Side-chain substitutions in a minibinder against a MarR-type protein

A loop glutamine, polar among nearby methionines, marks the binding site on the target, an HTH marR-type domain-containing protein from Actinomycetes. All structures and binding effects described here are computed, not measured.

Target sequence: MPEAAEMQHEAEQLALVLSSHGMQKMPARVLATLLFSDQPSVTMAELAATLQASAGSISGSLKMLTSVGLAERVPAPASRREHFRLRDDAWAILFTSQNETIAAMQAAADTGIAATDHTSPAHHRLAQMRDFYTFLMAELPAVLDRWRQQNHQGSKPT

Starting minibinder, 73 residues: SYKKRLYEESLAFFEEAQENGSDEAFKKAVDLQNELFEALADDDDDDDEEDAQLFTKLAQSSMSVLFYGLFRQ

That glutamine, the target's Gln24, initially forms hydrogen bonds with the binder's Gln33 and Ser62. The binder's second and third helices supply most of the interface. Each step makes substitutions in the template, the best design so far, and is judged against it.

1. L58F, in the third helix, is predicted to stabilize the complex. Leucine rests against target Met64, whereas phenylalanine reaches both Met64 and Gln24, and binder Phe37 gains contact with target Met26. The broader ring plausibly offsets the losses: binder Ser62 gives up its hydrogen bond, and Asn34 and Ala59 loosen their packing. Phe58 enters the template.

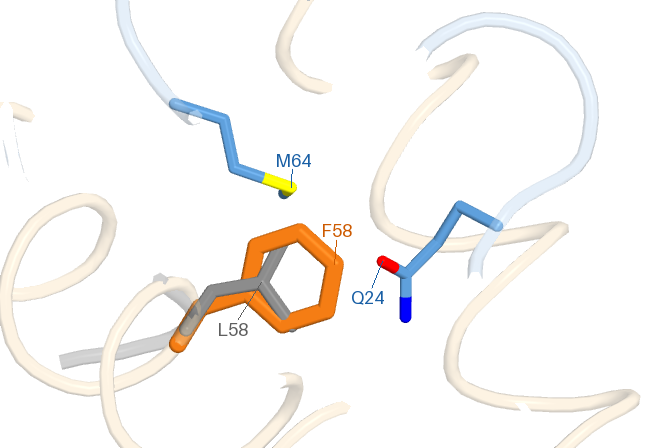
L58F beside target Gln24 and Met64, with the old side chain gray, the new one orange and target residues blue. The close-ups each come from a single predicted structure, whose polar contacts are dashed; the description keeps to bonds found in a majority of the models.

2. F37V, in the second helix, is predicted to destabilize the complex greatly. Phe37 spans target Gln24, Met26, Pro27, Gly60, Ser61 and Met64, bridging a loop and the adjacent helical surface. With valine, no reliable binding arrangement emerges, suggesting that a short hydrophobic group cannot cover this patch.

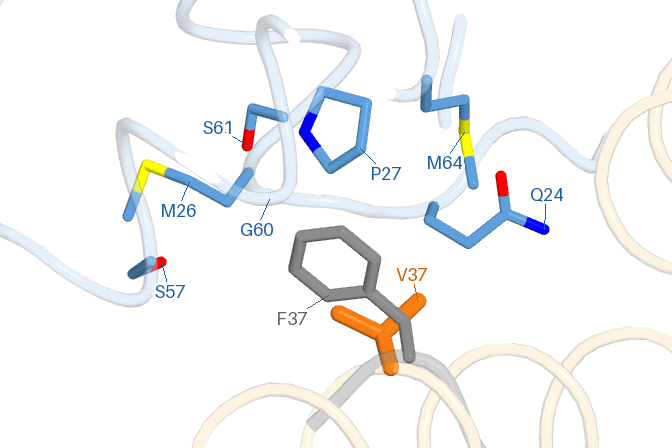
F37V laid onto the template's pose, near target Gln24, Pro27 and Met64.

3. For S62E, the prediction is severe destabilization. The template's serine, in the third helix, only grazes target Gln24 and Met64, and the glutamate variant cannot be placed with confidence. A longer, charged side chain may be hard to accommodate so close to these residues.

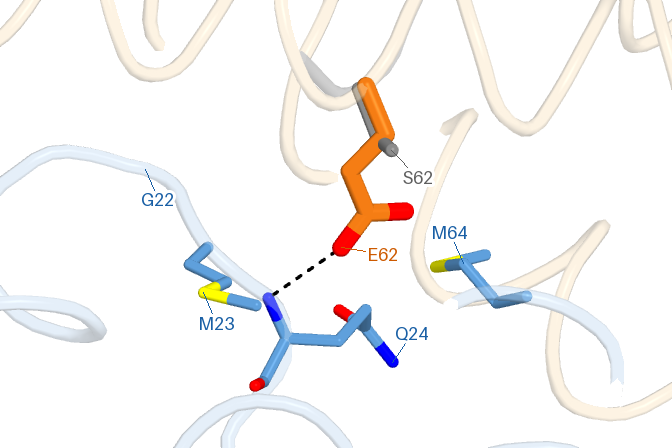
S62E with target Met23, Gln24 and Met64.

4. A59F is expected to destabilize the complex sharply. Ala59, also in the third helix, lies in faint contact with target Met64, Ser67 and Val68. Phenylalanine leaves the binding geometry uncertain, perhaps because the gap has room for little more than a methyl group.

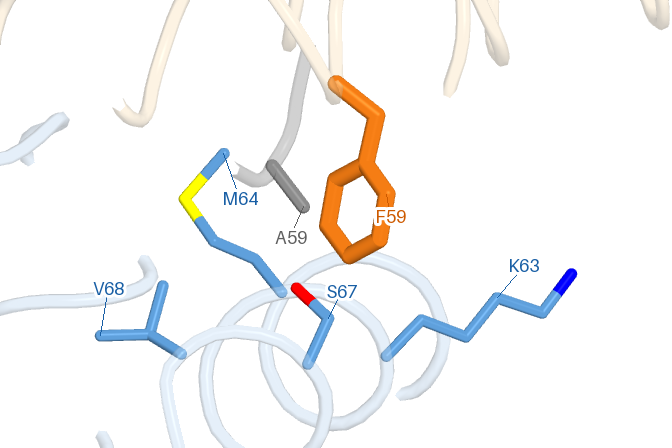
A59F with target Met64, Ser67 and Val68.

5. F37S brings a large predicted loss of stability. Serine has neither the reach nor the nonpolar surface with which the ring covers target Met26, Pro27 and Met64. As with valine, no dependable model of the complex results.

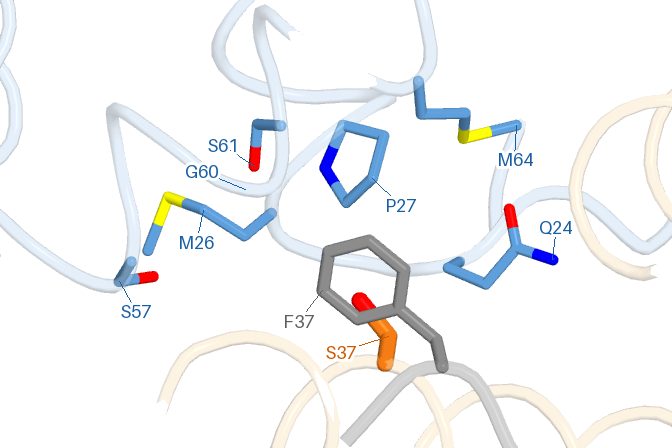
F37S with target Met26, Pro27 and Met64.

6. S62T is predicted to destabilize the complex. Threonine nevertheless forms a hydrogen bond to target Gln24 and sits against both Gln24 and Met64, which serine only brushes. The contacts therefore do not explain the result, although both this and the glutamate variant would fit a preference for a small side chain.

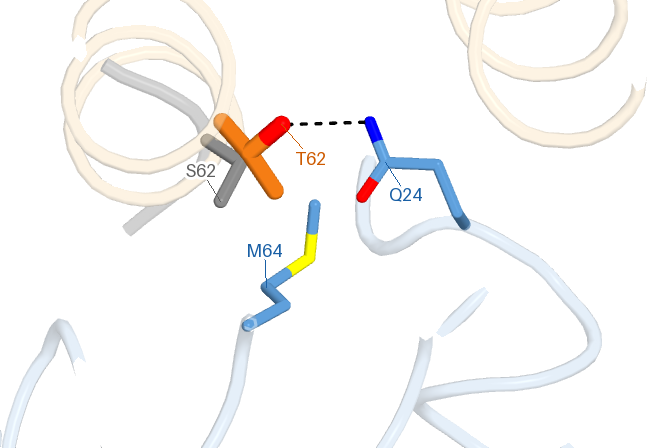
S62T with target Gln24 and Met64.

7. With Q33W, the modelled complex is strongly destabilized. Gln33 extends from the second helix to hydrogen-bond with target Gln24, while the tryptophan variant finds no convincing placement. A rigid indole probably cannot reproduce the pairing of two flexible amides, and its bulk may also interfere.

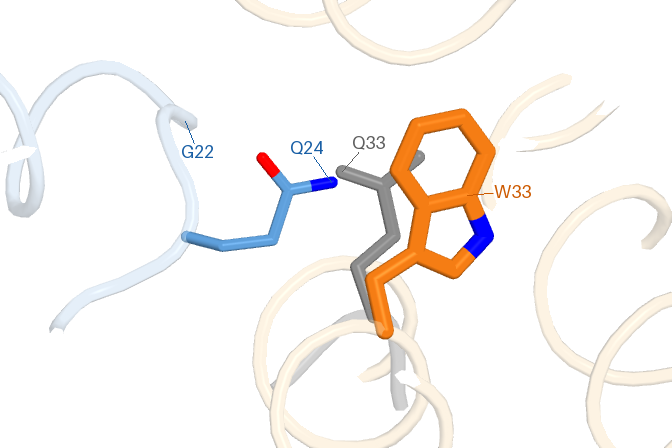
Q33W with target Gly22 and Gln24.

8. F37Q is predicted to destabilize the complex, though less severely than valine or serine. Glutamine retains target Gln24 and Pro27 but relinquishes Met26, Gly60, Ser61 and Met64. Gains elsewhere, including a restored bond from binder Ser62 to target Gln24, do not compensate. Length thus appears to preserve part of the ring's role, while full coverage seems to need its broad face.

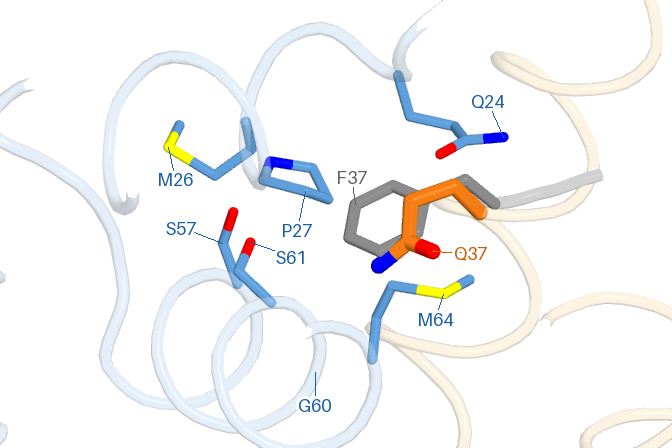
F37Q with target Gln24, Pro27, Gly60 and Met64.

9. A59G lowers the predicted stability of the complex. Glycine stays marginally in touch with target Met64 and Val68 but loses Ser67, and binder Ser62 regains its hydrogen bond. These small changes explain little; the cost may instead reflect glycine's poor helix propensity.

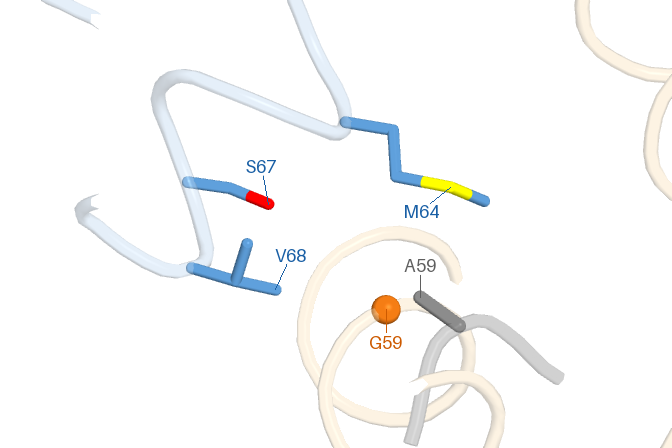
A59G with target Met64, Ser67 and Val68.

10. A59V is predicted to destabilize the complex severely. Where alanine fits lightly beside target Met64, Ser67 and Val68, branched valine yields no trustworthy bound structure. The three variants together suggest that position 59 needs both small size and helical character.

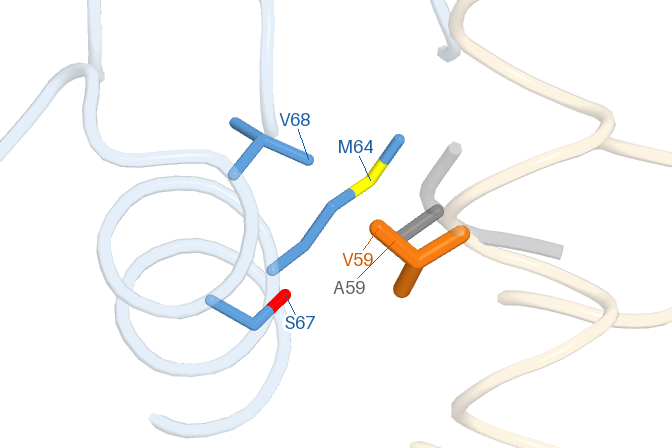
A59V with target Met64, Ser67 and Val68.

11. Together, A41V and T56E are predicted to stabilize the complex. In the second helix, Val41 keeps alanine's light contact with target Gly56 and Ser57 and extends it to Gly60. In the third, Glu56 just reaches target Ser67, whereas threonine has no consistent partner. Binder Ala59 and Phe67 gain packing, while Asn34 loses its bond to the backbone of target Lys25 and Phe37 loses target Met26. Added reach may help at either position, but neither substitution can be credited separately. Both join the template.

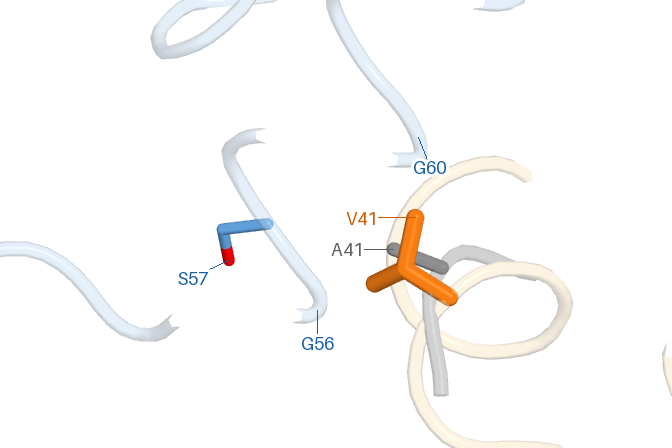
A41V, made alongside T56E, with target Gly56, Ser57 and Gly60.

12. N34E, in the second helix, increases the predicted stability of the complex. Asparagine by now only skims target Met23, Gln24 and Lys25; glutamate lies along Lys25 and hydrogen-bonds to its backbone. The longer side chain probably reaches that backbone more easily, and its negative charge may suit the neighboring lysine. Binder Phe37 also recovers target Met26, and binder Ser62 its bond to Gln24. Glu34 is carried forward.

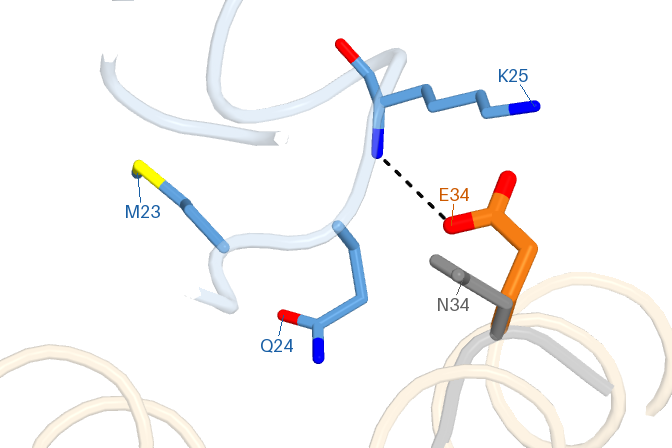
N34E with target Met23, Gln24 and Lys25.

13. F67M, in the third helix, leaves predicted stability essentially unchanged. Phenylalanine contacts target Phe95, Gln98, Thr101 and Ile102; methionine keeps the first two and exchanges the others for Leu94. Binder Tyr68 also loses target Met105. This patch seems to accept a flexible hydrophobic chain as readily as a ring, but the template retains Phe67.

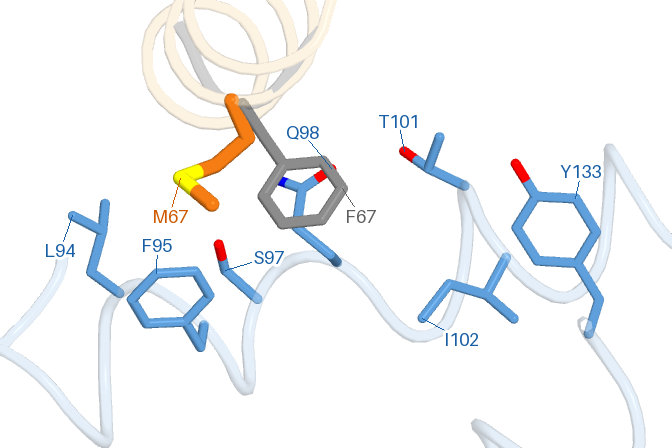
F67M with target Leu94, Phe95, Gln98 and Ile102.

14. Combining Q33L with Q60K is predicted to destabilize the complex. Leu33 cannot make glutamine's hydrogen bond and scarcely meets target Gln24. Lys60, in the third helix, trades faint contacts with target Ser67 and Val68 for an equally faint one with Glu100. Binder Glu56 loses a hydrogen bond to target Ser67, and binder Tyr68 its contact with Met105. The missing bonds are a plausible cause, but the two substitutions cannot be separated.

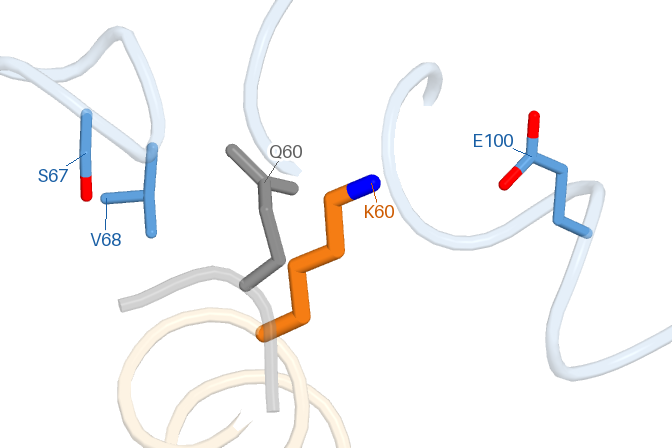
Q60K, made alongside Q33L, with target Ser67, Val68 and Glu100.

15. V65F, in the third helix, is predicted neither to stabilize nor to destabilize the complex appreciably. Both side chains merely graze target His21 and Gly22, so the ring seems to add little useful surface. Binder Phe26 and Leu66 gain target Gly22 and Leu18, respectively, while binder Tyr68 loses Met105. Val65 remains in the template.

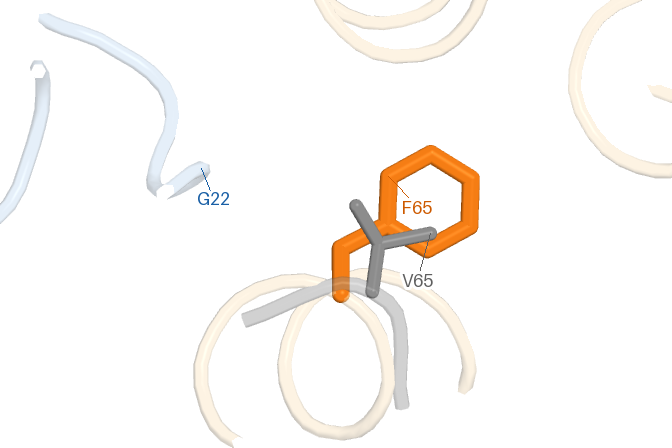
V65F beside target Gly22.

16. E34M paired with Y68W produces a large predicted destabilization. Methionine lacks the carboxylate that bonds to the backbone of target Lys25, and tryptophan enlarges a third-helix ring resting on target Met105. No credible arrangement is obtained, and either change, or both, could be responsible.

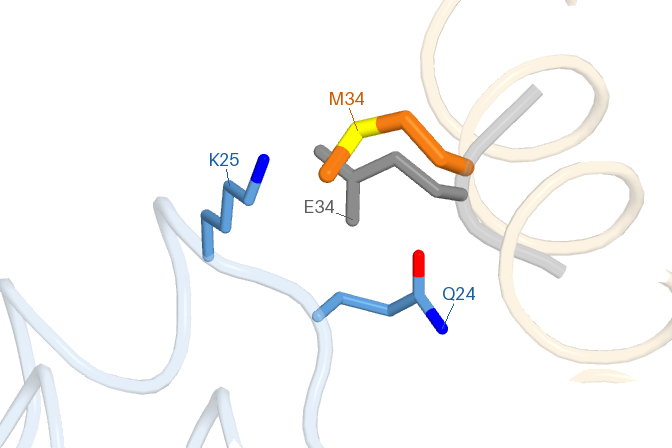
E34M, made alongside Y68W, with target Gln24 and Lys25.

The best design is the template from step 12, carrying N34E, A41V, T56E and L58F. Its interface is modelled with confidence, and its complex is predicted to be far more stable than the starting one.

Final sequence: SYKKRLYEESLAFFEEAQENGSDEAFKKAVDLQEELFEALVDDDDDDDEEDAQLFEKFAQSSMSVLFYGLFRQ

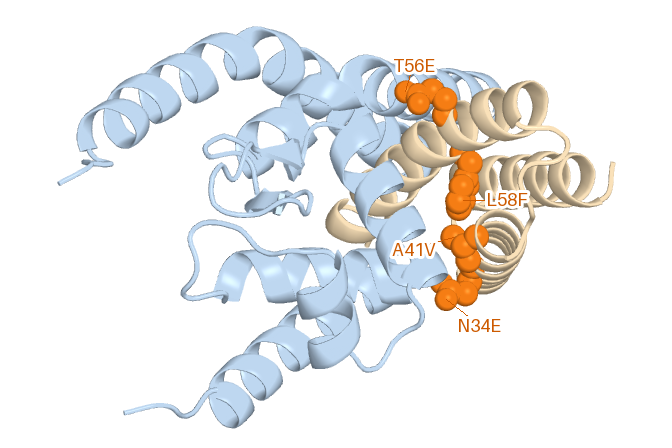
The final complex, with the target pale blue, the binder pale orange and the substituted side chains as orange spheres.

For this target, the predictions favor aromatic coverage around Gln24 and Met64, supplied by phenylalanines at binder positions 37 and 58. Polar partners for the target's loop complement them: binder Gln33 and Ser62 for Gln24, and Glu34 for the Lys25 backbone. Binder Val41 and Glu56, facing target Gly56 and Ser67, are favored as a pair. Position 67 accepts phenylalanine or methionine against target Phe95 and Gln98, while extra bulk at 65 offers no advantage. The predictions argue against shrinking Phe37, enlarging Ser62, replacing Ala59 with anything larger or with glycine, and placing tryptophan at 33. Less certainly, since the evidence comes from paired substitutions, they also disfavor leucine at 33 and methionine at 34.